# Side-chain replacements in a minibinder against a bacterial cytoplasmic protein

The binder covered a mostly helical surface of its target, a bacterial cytoplasmic protein. Methionine, isoleucine, leucine and proline side chains lay there alongside a histidine, a serine- and threonine-containing loop and a few charged residues.

Target sequence: MSTQKYALFAFNGDPMCFIHVLLNGIEFKEKGHEVQIIMEGSATKLVRDLNGEGSTPSHTMYRKAREMGLIAGACKACSNQMGVLEDVKEQEIPFRDEMHGHPSIPQFREEGWEVITF

Starting binder, 92 residues: NDREFWKEFKRQMINYIEELLEERQQALKEIDKGSKRSVRELLAKARFLFGSVIFFRELFKEKGVLTKEDERRFKKLRKKAKELVKKVEKLN

Folding the sequences together gives this model.
């Protein structure tokens, strides 16, 4: 069985939409694949909004994804625009800034990642 | 461990879906029926909720965490969400 590498880019800051990104990430992982979720656009705000002990399904799913190590990067420029640079740092999520402060999707592709945007 | 996670996520999701349904039923009561934008926005929300009810019931069935009470709650939610969609469609 061939292991694939999937980079899931979350652009949409709606927590319910983000749950679907997390569900897909978990399923890819369960199927034996490598998975990274990259926080982009307005979804970078969720790094702050879903952190902590909230009891919503989005908070619970975010905690699970963090425990599994799925949240593997955040757009630096977007994190700055959304005012969450310190939240990303505090959670030790690496910044991605290879393309003038934004993640480089071609670099992910060159490194062997299949890229899926949400 | 995974089973306990899926049970808790399920509990929270069913509660949340029930809250969303109530909020959208209330939004229908308060809607400006002459606002095409407001009607379209509520219709999109109602349709998304209906799809979510169907999807999450199937997900939790697959994960093996649905109880008989959960099935009753999902059956009721499906009926009410479909009814909400139909009501909002009449305004569109």
């Amino acid at each position: 069985m061939s292991t694939q590498k999937y980079a899931l880019f979350a652009f949409n800051g709606d927590p319910m939409c983000f749950i679907h990104v997390l569900l897909n990430g978990i399923e890819f992982k369960e199927k034996g694949h490598e998975v990274q979720i990259i926080m982009e656009g307005s979804a970078t705000k969720l790094v702050r909004d879903l952190n902590g002990e909230g009891s919503t399904p989005s908070h619970t799913m975010y905690r699970k994804a963090r425990e599994m190590g799925l949240i593997a990067g955040a757009c630096k420029a977007c994190s700055n625009q959304m005012g969450v640079l310190e939240d990303v740092k505090e959670q030790e999520i690496p910044f991605r800034d290879e393309m003038h402060g934004h993640p480089s999707i071609p670099q992910f592709r060159e490194e062997g990642w299949e890229v899926i945007t949400f | 461990n995974d089973r306990e996670f899926w049970k808790e996520f399920k509990r929270q999701m069913i509660n949340y879906i029930e809250e969303l349904l109530e909020e959208r039923q209330q939004a229908l009561k308060e809607i400006d029926k002459g606002s095409k934008r407001s009607v379209r926005e509520l219709l999109a929300k109602a349709r998304f909720l209906f799809g979510s009810v169907i999807f999450f019931r199937e997900l939790f069935k697959e994960k093996g965490v649905l109880t008989k009470e959960d099935e009753r709650r999902f059956k009721k939610l499906r009926k009410k969400a479909k009814e909400l969609v139909k009501k909002v469609e009449k305004l569109n």

The binder's first helix ran across target Met16, Ile19 and Leu23 and the stretch from Ser55 to Lys64, while its second helix met target Met16, His20, Leu23 and Glu30. All structures and binding effects were computed rather than measured, so experiments might disagree. Each mutant was made from, and compared with, the best design so far, initially the starting binder.

1. Tyr16Ser left predicted affinity about the same and was not kept. In the first helix, tyrosine had rested against target Met16 and Pro57. Serine reached only Pro57, and binder Phe56 also lost touch with target Met16, suggesting that these particular contacts were dispensable.

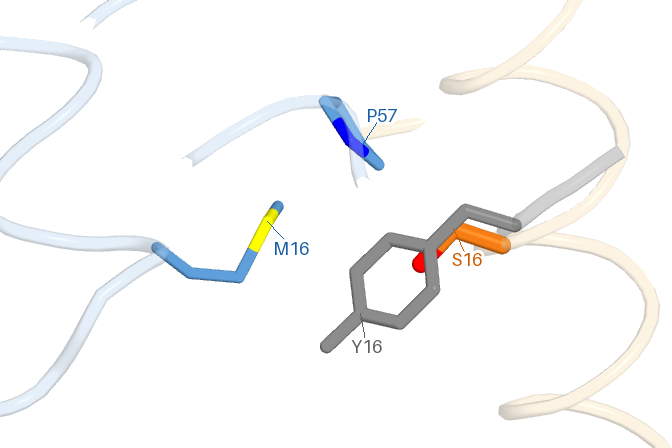
Tyr16Ser is shown beside target Met16 and Pro57, with the old side chain in gray, the new one in orange and target residues in blue. Only one of the repeated predictions is pictured each time, with dashes for its possible hydrogen bonds; the description keeps to bonds found in a majority of the models.

2. Phe9Lys gave a far poorer predicted binder and was discarded. This first-helix phenylalanine had nestled among target Ile19, Pro57 and Met61. The mutant could not be placed reliably on the target, so its contacts were unknown, but burying a charge among three nonpolar side chains was probably costly.

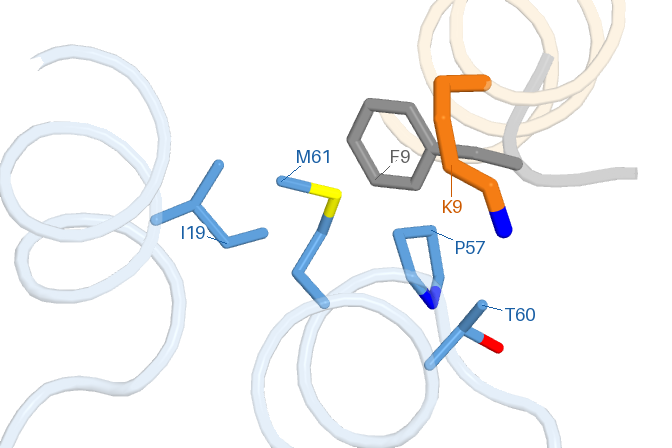
Phe9Lys is shown with target Ile19, Pro57, Thr60 and Met61.

3. Val39Leu made no appreciable difference to predicted affinity, and valine stayed. Neither side chain made lasting contact with the target from this second-helix position, so the extra carbon apparently had nothing to engage.

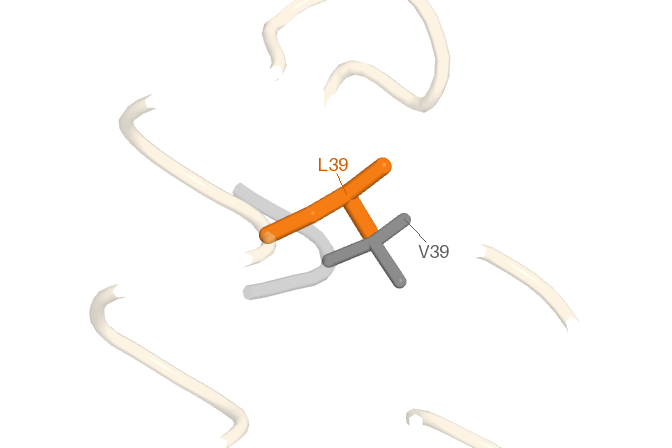
Val39Leu is shown with no target residue near enough to draw.

4. With Phe48Thr, predicted affinity held roughly level, and the replacement was set aside. The second-helix ring had leaned on target Met16, whereas the shorter threonine had no consistent partner. Binder Met13, Tyr16 and Phe56 also covered that methionine and may have made the ring redundant.

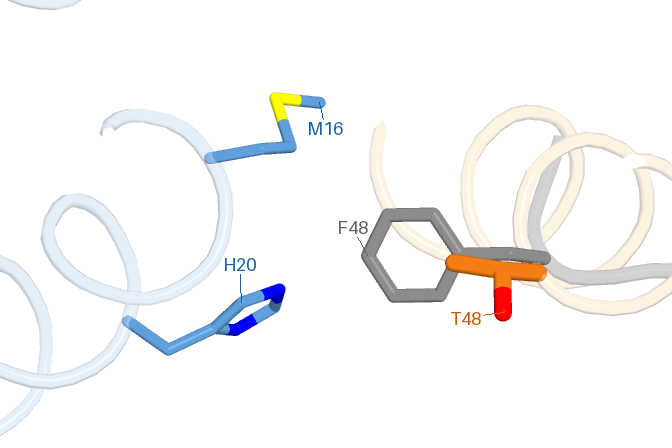
Phe48Thr is shown with target Met16 and His20.

5. Phe5Tyr lowered predicted affinity and was rejected. Near the start of the first helix, phenylalanine had lain against target Thr60, Met61 and Lys64. Tyrosine kept Lys64 and hydrogen-bonded to target Glu67, but left Thr60 and Met61. Binder Trp6 gained target Met61 and Lys64, and binder Phe9 gained target Leu23, while binder Phe48 and Phe56 lost target Met16. The hydroxyl may have drawn the ring from its seat, at a cost that the new contacts did not repay.

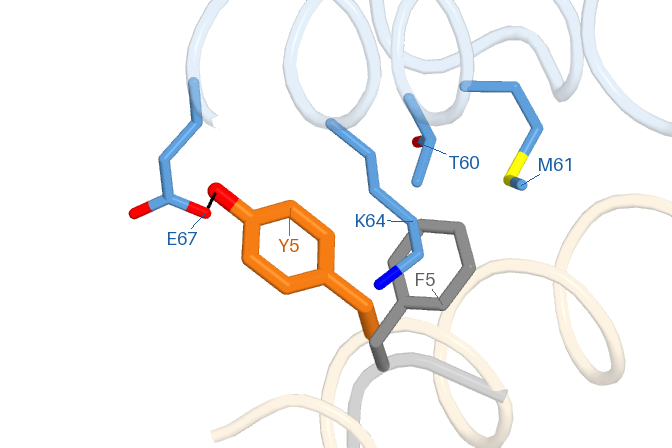
Phe5Tyr is shown with target Thr60, Met61, Lys64 and Glu67.

6. Phe55Ser produced a comparable predicted binder and was not carried forward. Serine gave up the contacts that this second-helix ring had made with target His20 and Leu23. The neighbouring binder Phe56 picked up both, which plausibly offset the loss, and binder Trp6 reached target Met61.

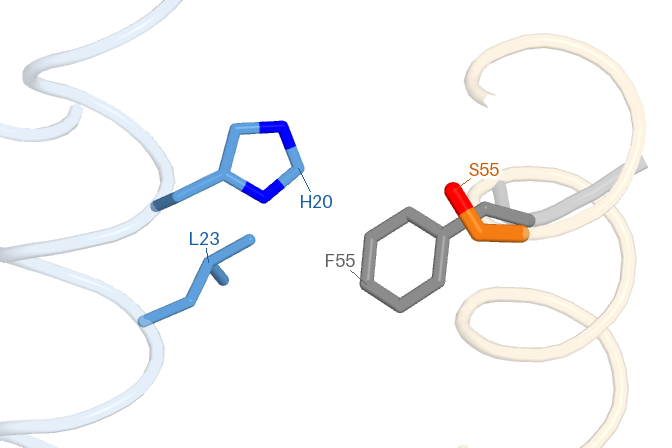
Phe55Ser is shown with target His20 and Leu23.

7. After Glu62Lys, predicted affinity rose, and this mutant became the best design so far. Neither residue engaged the target consistently from this site in the second helix. Binder Trp6 gained target Met61, but it had also done so in mutants 5 and 6 without a net benefit. The contacts therefore did not explain the rise, although a longer-range effect of the charge reversal was possible.

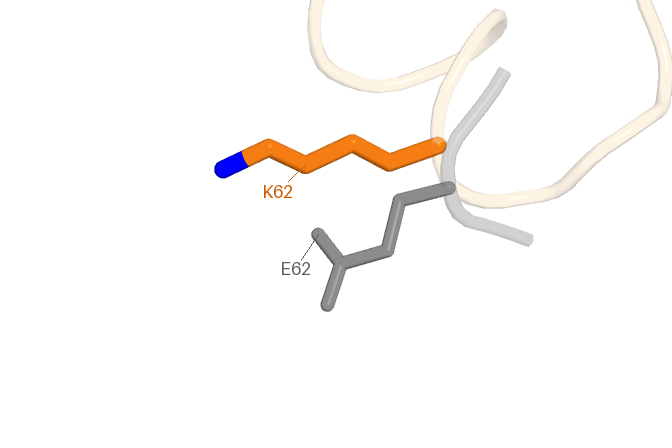
Glu62Lys is shown with no target residue within drawing range.

8. Asp2Arg left predicted affinity essentially unchanged and was not adopted. At the tip of the first helix, aspartate had formed a salt bridge with target Lys64 while lying near the like-charged target Glu30. Arginine paired with Glu30 instead, apparently an even exchange.

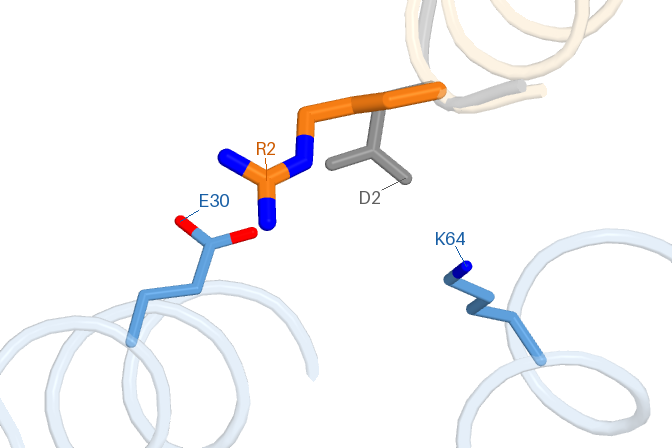
Asp2Arg is shown with target Glu30 and Lys64.

9. Gln12Leu had little effect on predicted affinity, so glutamine remained. From the first helix, it had hydrogen-bonded to target Thr60 and the backbone of target Ser55, and touched target Thr56 and Pro57. Leucine could form neither bond but fitted against Ser55, Pro57 and Thr60, so nonpolar packing seemed to serve about as well.

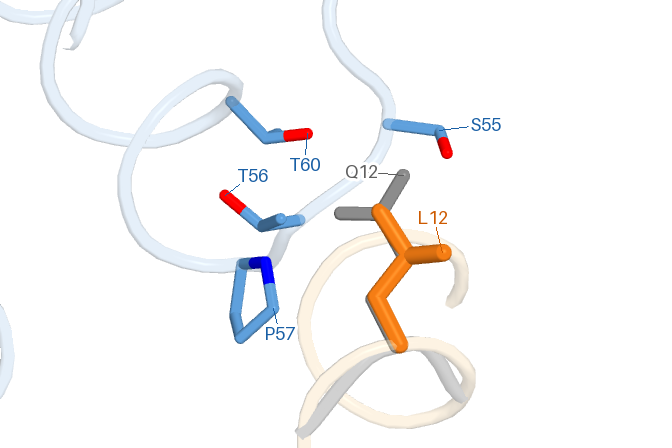
Gln12Leu is shown with target Ser55, Thr56, Pro57 and Thr60.

10. Phe5Asp yielded a poorer predicted binder and was dropped. The ring's packing against target Thr60, Met61 and Lys64 gave way to a salt bridge with Lys64, with the new carboxylate close to the negative target Glu67. As with tyrosine, a polar interaction appeared unable to make up for leaving Thr60 and Met61, and repulsion may have added to the cost.

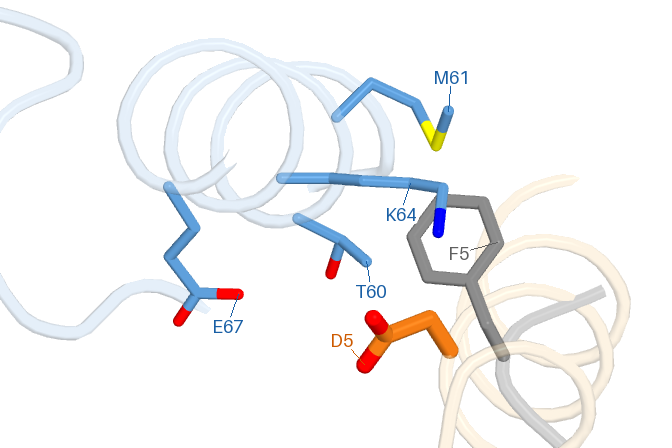
Phe5Asp is shown with target Thr60, Met61, Lys64 and Glu67.

11. For Lys80Glu, predicted affinity stayed about level, and lysine was retained. This third-helix position had no persistent target contact with either charge. Binder Phe56 gained target Leu23, with no evident benefit.

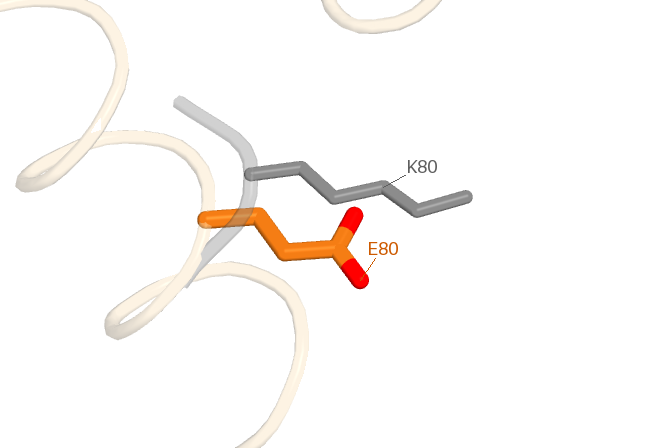
Lys80Glu is shown with no target residue close enough to appear.

12. With Met13Tyr, predicted affinity fell sharply, and the mutant was discarded. The first-helix methionine had spanned target Met16 and Pro57, but tyrosine touched only Met16. One lost contact seemed too little to explain so large a fall. A rigid ring with a polar tip may have fitted poorly in a space suited to a flexible, nonpolar chain.

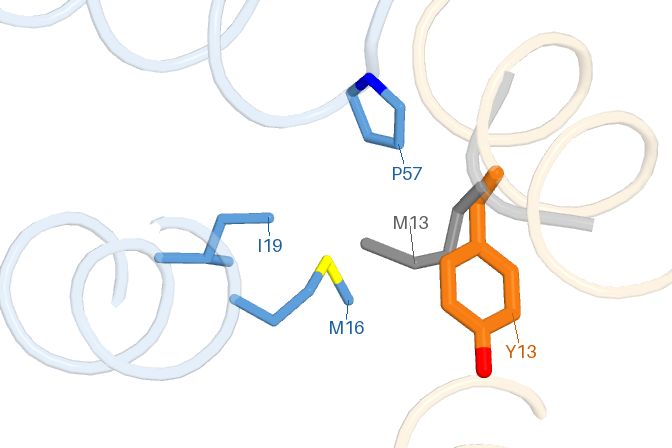
Met13Tyr is shown with target Met16, Ile19 and Pro57.

13. Gly51Glu made a better predicted binder and joined Glu62Lys in the best design so far. Neither residue held a regular contact with the target, although binder Phe48, one turn away in the second helix, now reached target Cys17. Glutamate favors helices more than glycine does, so a steadier helix was one possible, indirect cause.

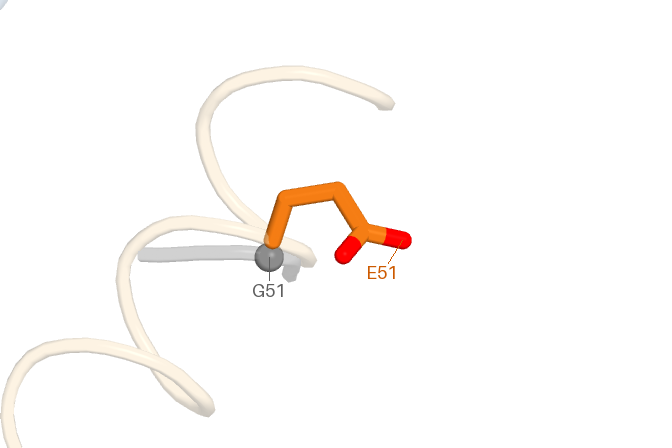
Gly51Glu is shown with no target residue near enough to draw.

14. Phe5Trp kept predicted affinity about where it was and was not retained. Tryptophan preserved the contacts with target Thr60, Met61 and Lys64, though binder Trp6 lost Met61. Taken with the tyrosine and aspartate mutants, this suggested that position 5 needed a largely nonpolar side chain that stayed on Thr60 and Met61.

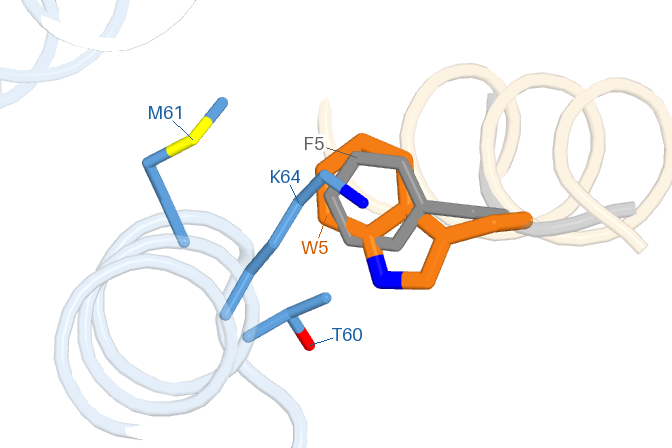
Phe5Trp is shown with target Thr60, Met61 and Lys64.

15. Asp2Glu gave a similar predicted binder, and aspartate stayed. In the best design so far, aspartate lay near target Glu30 and no longer paired with target Lys64. The longer glutamate restored that salt bridge but remained near Glu30. Ion pairs at this edge seemed to count for little, perhaps because water screened them.

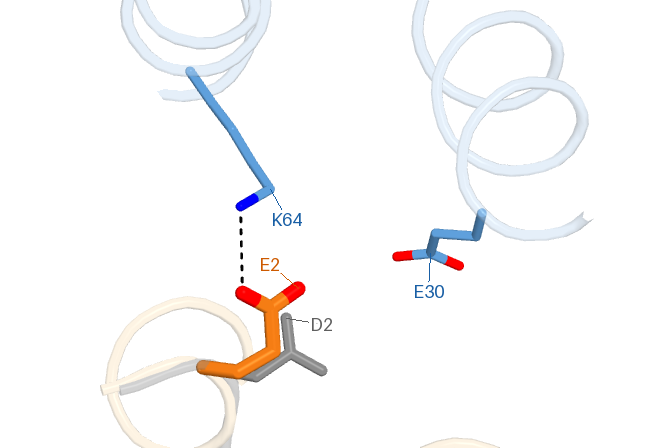
Asp2Glu is shown with target Glu30 and Lys64.

16. Ser52Asn raised predicted affinity and was added to the best design so far. The second-helix serine had only grazed target Met16. Asparagine settled against that methionine and hydrogen-bonded to target His20. Its longer reach probably accounted for the gain, adding packing while bringing an amide to the polar imidazole ring.

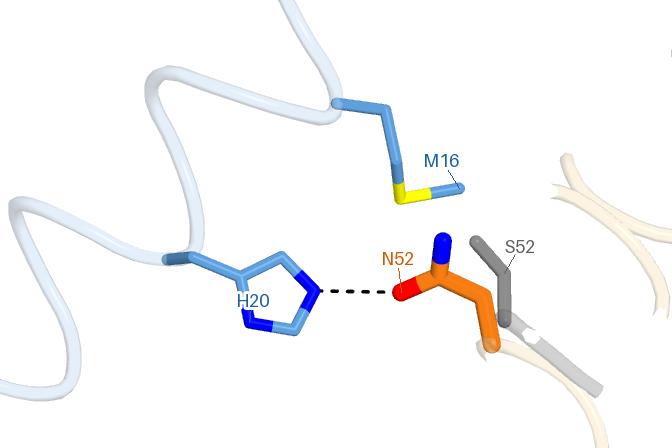
Ser52Asn is shown with target Met16 and His20.

17. Phe56Tyr caused predicted affinity to fall and was rejected. The second-helix phenylalanine had sat against target Met16, Ile19 and Leu23, whereas tyrosine merely brushed these and His20. Binder Gln12, Met13 and Phe48 lost target Thr56, Ile19 and Cys17, respectively, although binder Lys63 gained a salt bridge with target Glu30. The hydroxyl probably suited this nonpolar patch poorly and loosened the surrounding fit.

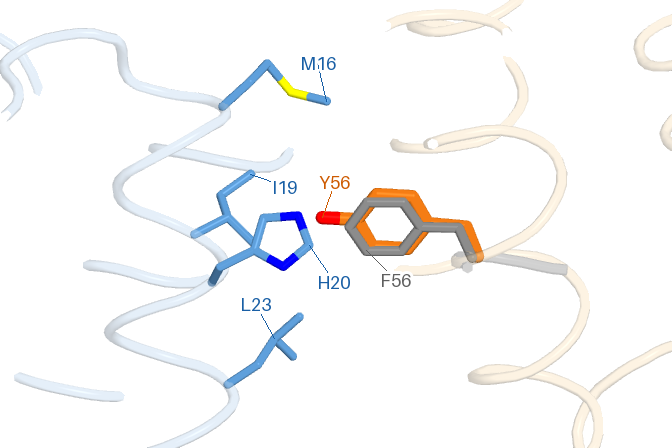
Phe56Tyr is shown with target Met16, Ile19, His20 and Leu23.

The best design overall was mutant 16, carrying Gly51Glu/Ser52Asn/Glu62Lys. It was a far better predicted binder than the starting design, and its interface was modelled with confidence.

Final sequence: NDREFWKEFKRQMINYIEELLEERQQALKEIDKGSKRSVRELLAKARFLFENVIFFRELFKKKGVLTKEDERRFKKLRKKAKELVKKVEKLN

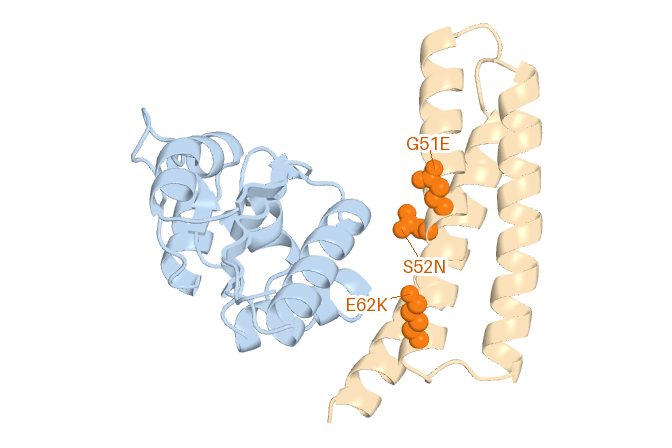
The whole final complex is shown with the target in pale blue, the binder in pale orange and the side chains that differ from the start as orange spheres.

Against this target, the predictions favored nonpolar cover over target Met16, Ile19, Leu23, Pro57 and Met61, together with a hydrogen-bond partner for target His20. The binder positions that appeared to carry the interface called for phenylalanine or tryptophan at 5, phenylalanine at 9 and 56, a flexible methionine at 13 and asparagine at 52. Binder Glu51 and Lys62 were also favored, although neither contacted the target consistently. Binder positions 2, 12, 16, 48 and 55 tolerated the replacements tried one at a time, while Trp6 and Leu59 touched the target but were never varied. The changes to avoid, by these predictions, were a charge in place of the ring at binder position 5 or 9 and tyrosine at 5, 13 or 56, even where a new hydrogen bond or salt bridge came in exchange for lost packing.